Tuning a minibinder against an ABM domain-containing protein

Target, an ABM domain-containing protein: MTSHPSNSVSLHPYFNAHPGKLEAVKASLPAFISKTATERKNLYYDFTINGDNLFCREAYVDAEGLLEHLTNVGPMLQELLTIADLTRLEVHGPATELDKLRDALAPFNPVWFVYQSGVER

Starting minibinder: NKTFGEILVDSFVKVERRYNAYVAAGDEELRDEQAKAGVTLYLFSSLMEGNEDLQRQVAEQLAQ

Here is the predicted structure of the unmutated complex.
Amino acid sequence: MTSHPSNSVSLHPYFNAHPGKLEAVKASLPAFISKTATERKNLYYDFTINGDNLFCREAYVDAEGLLEHLTNVGPMLQELLTIADLTRLEVHGPATELDKLRDALAPFNPVWFVYQSGVER
Amino acid sequence: NKTFGEILVDSFVKVERRYNAYVAAGDEELRDEQAKAGVTLYLFSSLMEGNEDLQRQVAEQLAQ
């Protein structure tokens, strides 16, 4: 059974494909999935689309897992950002984990959501 | 409007200079901050992997 570990963090990126680039964006996603599938700390990783907007539902065991993910896909993410804009980024998790991410994620200008409460399993 | 690459270069240079200042100071009370800066630089390097233009821009700014 999958559960919410006490240190887990989730990332909520919103991308908007540049004019005429949606199919190229979609074509890049299998490579992101293949790379992420190798990550021991990834909890889930799913792309969803609304028109020209791409979203990724993704979560990691802890802040280290998220940093490892961004390192793992870094070059591909840089390439994606040449054909899409990151219009919003949210980072959710316990304060102690989010504090580890502030400098590293600052270039993305994220909105921070500090864990309040949830179902314990 | 700055591109993500330009923001990344600016951020890398800022964090690198801060990291170097921590190293020069050698203050144990700042050891955790020094370590965080190091991890941040490692991530930024990964985001620039294979992009020689961004790497060059960082080197040029740090040389100033």
């Amino acid at each position: 059974m999958t559960s919410h570990p006490s240190n887990s963090v989730s990332l909520h990126p919103y991308f908007n494909a540049h004019p005429g680039k949606l199919e190229a964006v979609k074509a890049s996603l299998p490579a992101f999935i293949s790379k992420t599938a190798t990550e021991r700390k990834n909890l889930y990783y799913d792309f969803t689309i609304n028109g020209d907007n791409l979203f990724c539902r993704e979560a990691y065991v802890d802040a280290e897992g998220l940093l490892e993910h961004l390192t793992n896909v870094g070059p591909m993410l840089q390439e994606l950002l040449t054909i899409a804009d990151l219009t919003r980024l949210e980072v959710h998790g316990p304060a102690t984990e989010l504090d580890k991410l502030r400098d590293a994620l600052a270039p993305f200008n994220p909105v921070w959501f500090v864990y309040q409460s949830g179902v314990e399993r | 409007n700055k591109t993500f690459g330009e923001i990344l270069v600016d951020s890398f240079v800022k964090v690198e200079r801060r990291y170097n200042a921590y190293v020069a100071a050698g203050d144990e009370e700042l050891r955790d901050e020094q370590a965080k800066a190091g991890v941040t630089l490692y991530l930024f390097s990964s985001l620039m992997e294979g992009n020689e233009d961004l790497q060059r821009q960082v080197a040029e700014q740090l040389a100033q």

Nothing here is measured: every structure and every effect on binding is a computed prediction.

Step 1. In the starting binder, our first reference, Arg18 forms a salt bridge with the target's Asp103, Leu43 rests on its Leu70 and Ala104, and Glu49 meets its Pro75. Do Arg18Ser, Leu43Ile and Glu49Phe together undermine what the reference does well? Prediction: yes, they undermine it. The variant cannot be placed reliably on the target. Losing the salt bridge may contribute, but no single mutation can be blamed.

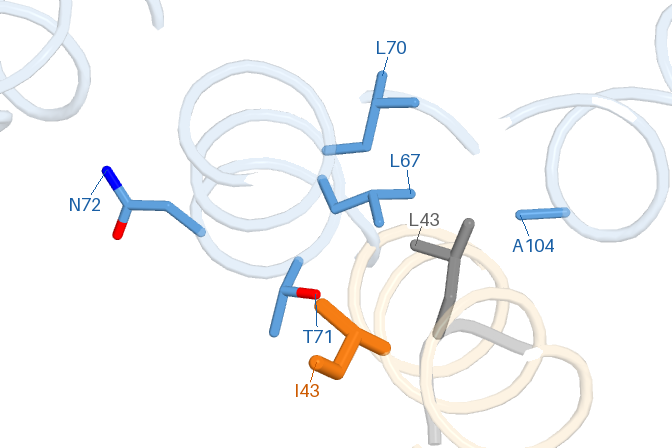
Leu43Ile overlaid on the reference pose, with the old side chain gray, the new one orange and target residues, including Leu70 and Ala104, blue. Each close-up shows one of several predicted models, with close polar atoms joined by dashes; the description keeps to bonds found in a majority of the models.

Step 2. The binder's Phe44 lies against target Ala104 and Pro107, while Leu43 touches target Leu70 and Ala104, and Glu49 touches target Pro75. Is combining Leu43Phe, Phe44Tyr and Glu49Leu a gain, a loss or neutral? Prediction: a loss. No dependable binding arrangement emerges. Two enlarged neighbours could crowd the interface, though their effects cannot be separated from the change at position 49.

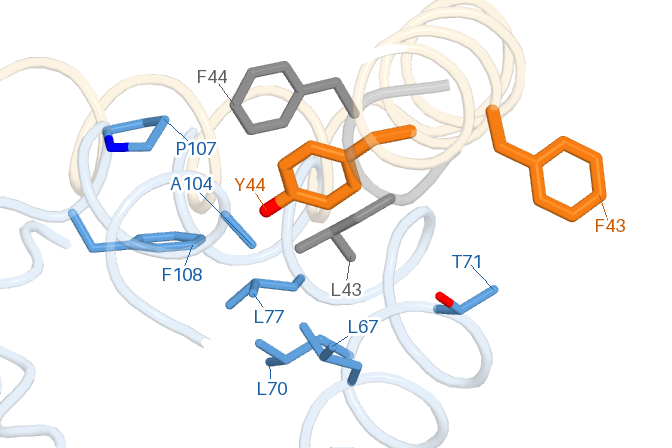
Leu43Phe and Phe44Tyr overlaid on the reference pose, near target Leu70, Ala104 and Pro107.

Step 3. Glu49His alone changes the binder loop residue that leans on target Pro75. Would you agree that this makes a better binder? Prediction: disagree, it binds worse. Its position on the target becomes uncertain, and the proline contact does not explain why glutamate is preferred.

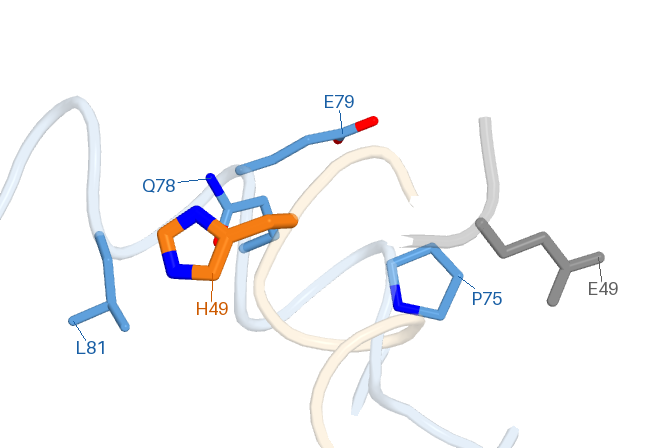
Glu49His overlaid on the reference pose, near target Pro75, Gln78 and Glu79.

Step 4. Ser46, on the binder's second helix, sits against target Thr71. Does Ser46Lys make the binder less sticky? Prediction: yes, less sticky. There is no clear docked position, perhaps because the long, charged lysine fits poorly where serine sat.

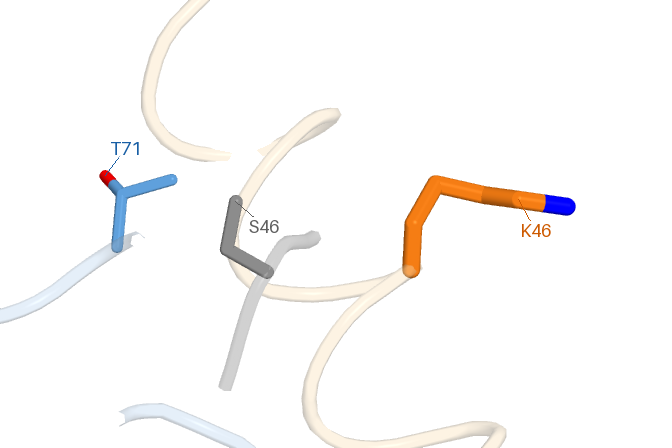
Ser46Lys overlaid on the reference pose, beside target Thr71.

Step 5. Leu43Val shortens the binder side chain facing target Leu70 and Ala104. How does it change binding? Prediction: it boosts binding greatly, and this variant becomes the reference. Valine keeps both contacts and adds target Thr71. A compact hydrophobic group probably lets the binder's helix settle more comfortably against the target's.

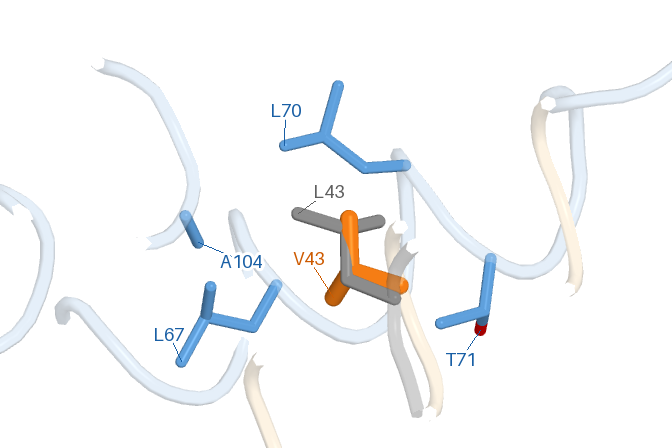
Leu43Val among target Leu67, Leu70, Thr71 and Ala104.

Step 6. The binder's Val39 only grazes target Leu67. Does Val39Arg undermine the reference? Prediction: yes, severely. The complex has no trustworthy structure. A likely reason is that a large, charged side chain makes a poor neighbour for a hydrophobic leucine.

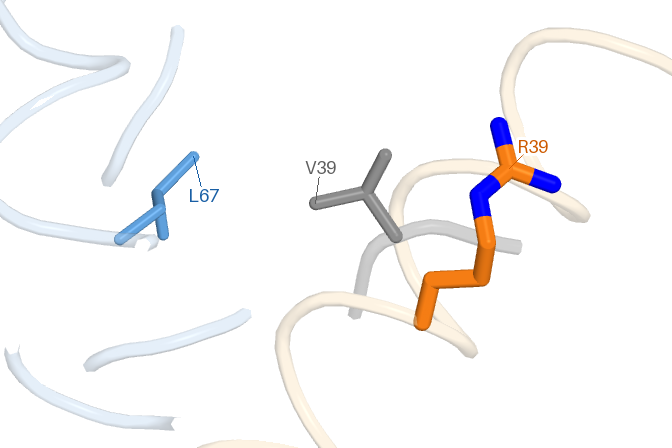
Val39Arg overlaid on the reference pose, beside target Leu67.

Step 7. The binder's Val43 nestles against target Leu70, Thr71 and Ala104. Is Val43Pro a gain, a loss or neutral? Prediction: a large loss. The binder finds no convincing placement. Proline lacks the backbone amide hydrogen that a helix relies on, so it probably distorts the second helix in the middle of the interface.

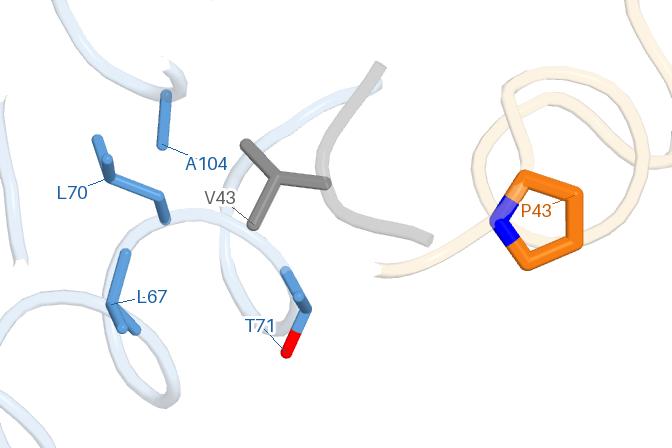
Val43Pro overlaid on the reference pose, near target Leu70, Thr71 and Ala104.

Step 8. The binder's Leu47 touches target Gly74, Leu77 and Phe108, and its backbone hydrogen-bonds to target Gln78. Would you agree that Leu47Met binds better? Prediction: disagree, it is about equal, so leucine stays. Methionine contacts target Leu70, Gly74 and Phe108. Elsewhere, binder Leu54 reaches target Gln78, while Val43 loses target Ala104 and Glu49 loses target Pro75. These trades appear to cancel out.

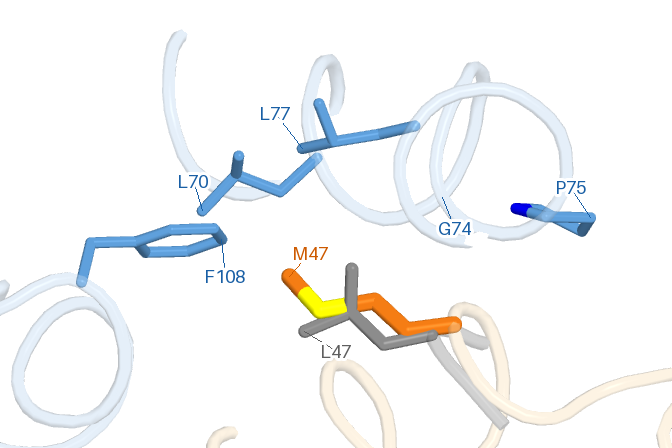
Leu47Met among target Leu70, Gly74, Leu77 and Phe108.

Step 9. Met48, at the end of the binder's second helix, just brushes target Gln78. Does Met48Gly make the binder less sticky? Prediction: yes, far less sticky. The docking becomes unreliable, which so faint a contact hardly explains. Flexible glycine may fray the helix or remove packing within the binder itself.

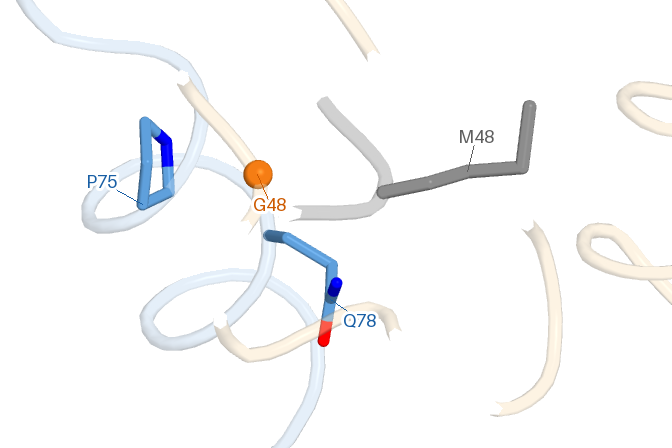
Met48Gly overlaid on the reference pose, near target Pro75 and Gln78.

Step 10. Phe4, on the binder's first helix, presses against target Leu81, Pro107 and Phe108. What does Phe4Ala do to binding? Prediction: it erodes binding sharply. No well-defined complex remains. Alanine's methyl group is presumably too small to cover the hydrophobic patch that the ring spans.

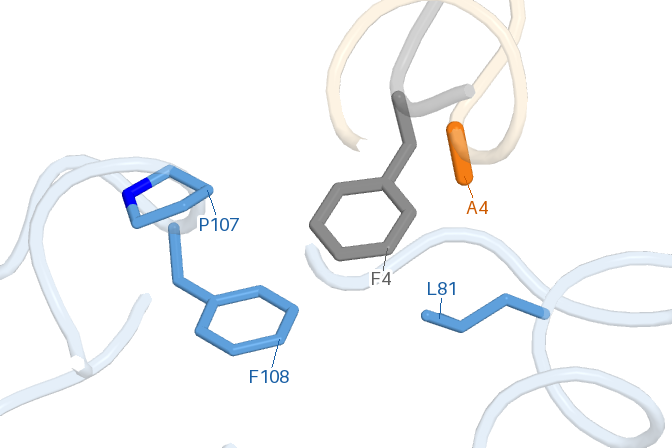
Phe4Ala beside target Leu81, Pro107 and Phe108.

Step 11. Ser46Ile puts a branched hydrophobic side chain where the binder's serine meets target Thr71. Does it undermine the reference? Prediction: yes, by a wide margin. The binder's placement is again in doubt. Since lysine also fares poorly here, bulk looks a likelier problem than charge alone.

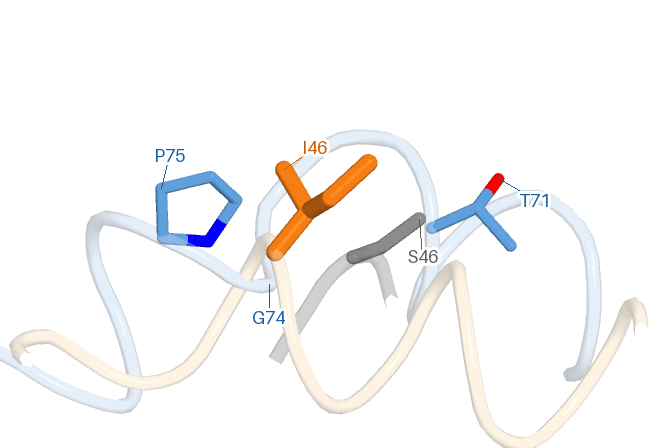
Ser46Ile overlaid on the reference pose, near target Thr71, Gly74 and Pro75.

Step 12. Phe4Asn swaps the binder's ring on target Leu81, Pro107 and Phe108 for a small polar amide. Gain, loss or neutral? Prediction: a large loss. Asparagine only skims target Leu81, and binder Leu47 loses contact with target Leu77. Together with the alanine result, this suggests that the patch needs a large nonpolar partner.

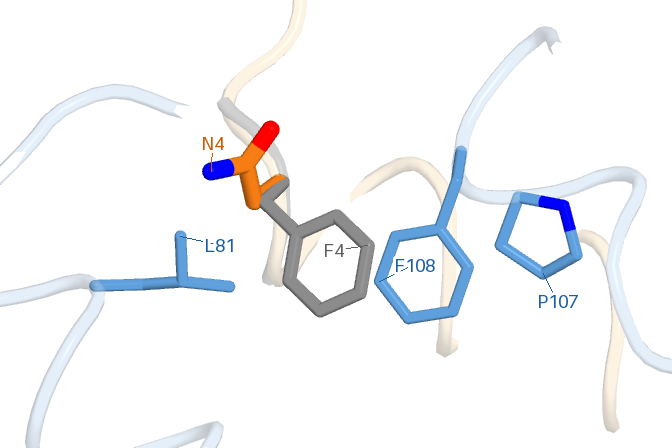
Phe4Asn beside target Leu81, Pro107 and Phe108.

Step 13. Ser46Thr keeps the binder's hydroxyl next to target Thr71 and adds a methyl group. Would you agree that it binds better? Prediction: disagree, it binds worse. Threonine still touches Thr71, and the penalty is milder than isoleucine's. That fits a site with little spare room, where a hydroxyl may also help.

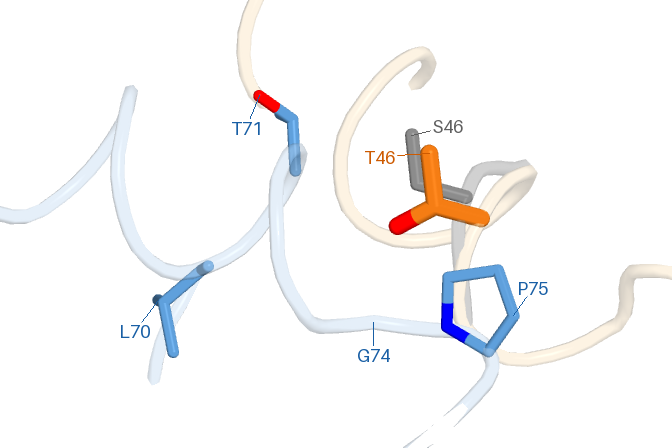
Ser46Thr near target Leu70, Thr71, Gly74 and Pro75.

Step 14. Phe44Trp enlarges the binder's aromatic ring on target Ala104 and Pro107. Does the binder become less sticky? Prediction: yes, much less sticky. The variant has no settled position on the target. Tryptophan's double ring is probably too big for a space that suits phenylalanine.

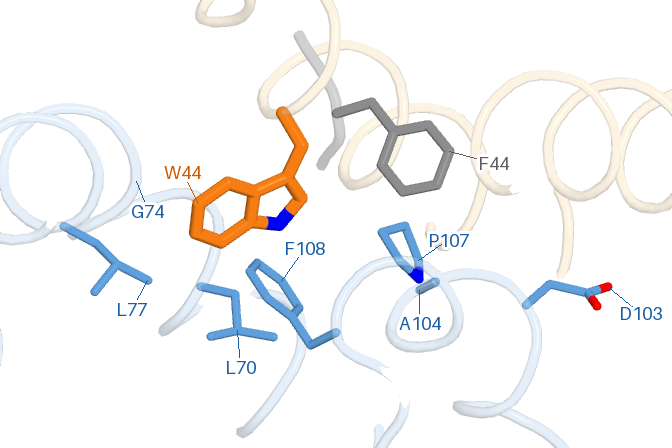
Phe44Trp among target residues including Ala104, Pro107 and Phe108.

Step 15. Ser46His brings a polar ring to the binder's contact with target Thr71. How does binding change? Prediction: it erodes badly. No credible bound arrangement appears. Lysine, isoleucine, threonine and histidine differ in chemistry, but all are larger than serine, which points to a size limit.

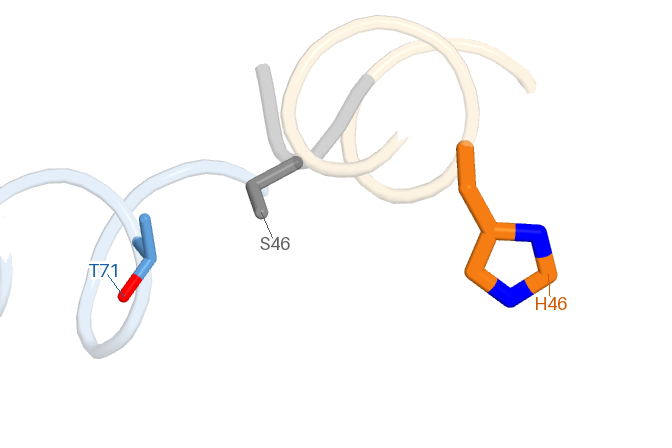
Ser46His overlaid on the reference pose, beside target Thr71.

Step 16. The binder's Ile7 rests on target Pro107, Ser11 only grazes that proline, and Tyr42 lies against target Thr71. Do Ile7Arg, Ser11Ala and Tyr42Arg undermine the reference? Prediction: no, they build on it, and all three carry forward. Arg7 keeps the Pro107 contact and hydrogen-bonds to its backbone, Ala11 now sits against Pro107, and Arg42 still meets Thr71. Binder Val15 gains target Asp103, and Val39 and Val43 gain target Leu67, although Val43 gives up target Thr71 and Ala104. A closer fit around the proline may explain the improvement, but no mutation is tested alone.

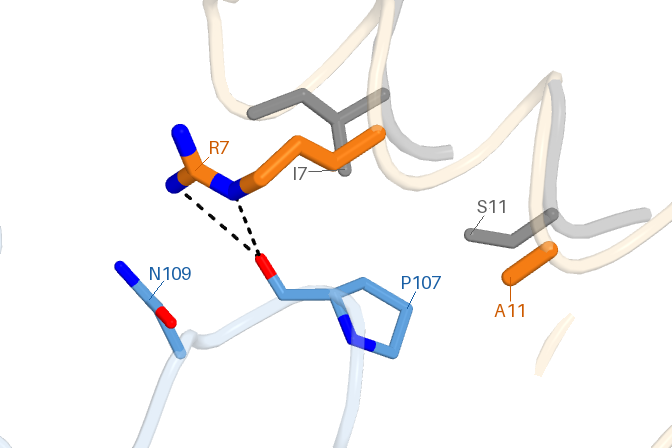
Ile7Arg and Ser11Ala beside target Pro107 and Asn109.

Step 17. Arg42Lys exchanges one positive binder side chain for another against target Thr71. Gain, loss or neutral? Prediction: neutral, so the reference keeps arginine. Lysine makes the same contact, suggesting that arginine's particular head group is not needed here.

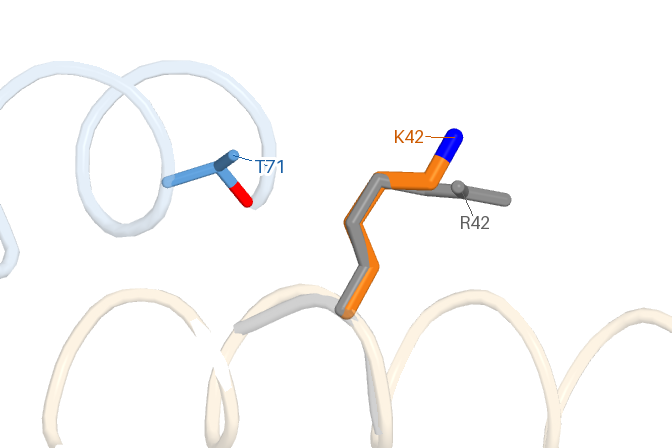
Arg42Lys beside target Thr71.

Step 18. Glu49Pro places a proline in the binder's loop, where glutamate touches target Pro75. Would you agree that this makes a better binder? Prediction: disagree, it binds far worse. Pro49 makes no lasting target contact, and the binder shifts. Its Lys14 and Gln34 pick up target Asp103 and its Glu33 meets target Lys100, but Phe4, Val39 and Thr40 lose target Leu81, Leu67 and Asp103, respectively. Proline's restricted backbone may reshape the loop and unseat the helices.

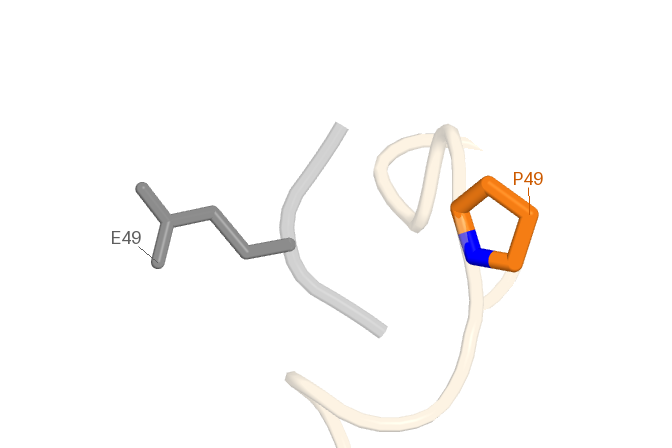
Glu49Pro, with the reference binder laid onto the variant's pose and no target residue near enough to draw.

Step 19. Lys36, on the binder's second helix, has no consistent contact with the target. How does Lys36Leu change binding? Prediction: it boosts binding, and the mutation is kept. Leucine lies against target Lys100, and binder Lys14 gains a salt bridge to target Asp103. The swap plausibly removes repulsion between two lysines while offering a nonpolar surface to the hydrocarbon stem of Lys100.

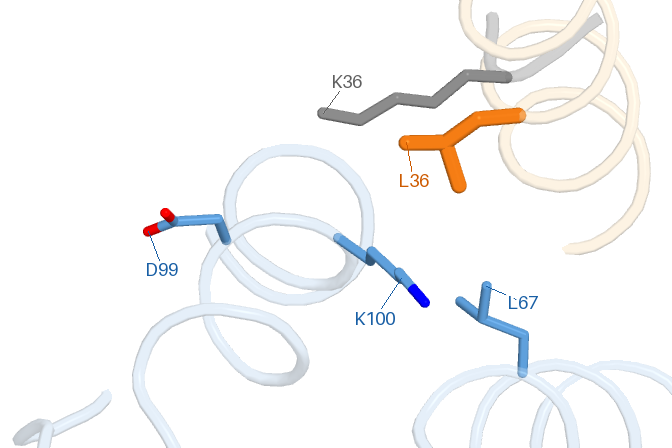
Lys36Leu near target Leu67, Asp99 and Lys100.

The best design overall carries Ile7Arg, Ser11Ala, Lys36Leu, Tyr42Arg and Leu43Val. It is predicted to bind far better than the start, with a confidently modelled interface.

Final sequence: NKTFGERLVDAFVKVERRYNAYVAAGDEELRDEQALAGVTLRVFSSLMEGNEDLQRQVAEQLAQ

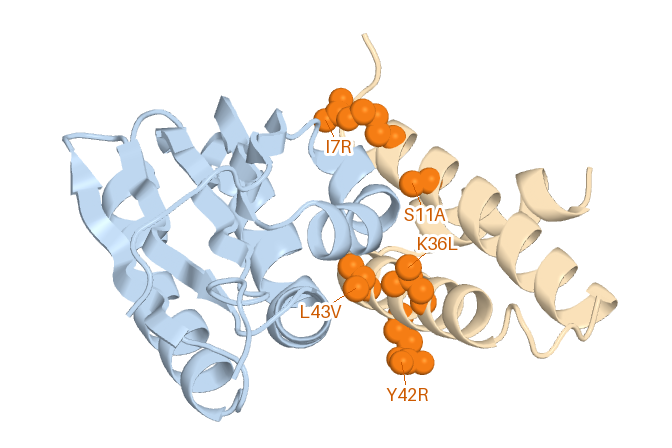
The final complex, with the target pale blue, the binder pale orange and side chains that differ from the start as orange spheres.

So what does this target want? The predictions favor hydrophobic side chains of well-matched size on both binder helices. Phe4 supplies a large ring for target Leu81, Pro107 and Phe108, and Phe44 covers target Ala104 and Pro107. Compact valine suits position 43, facing target Leu67 and Leu70, while position 47 accepts leucine or methionine against target Gly74 and Phe108.

Around that core, they favor a small serine at 46, which in the final model hydrogen-bonds to the backbone of target Thr71, along with leucine at 36 beside target Lys100 and glutamate at 49 beside target Pro75. The binder's positive Lys14 and Arg18 pair with target Asp103. Its Arg7, Ala11 and Arg42 are favored as a group, with lysine about as good at 42.

The predictions argue against small or polar replacements for the binder's Phe4, tryptophan at 44, arginine at 39 and added bulk at 46. They also disfavor proline at 43 or 49 and glycine at 48, probably because the contacts depend on a backbone that keeps its shape.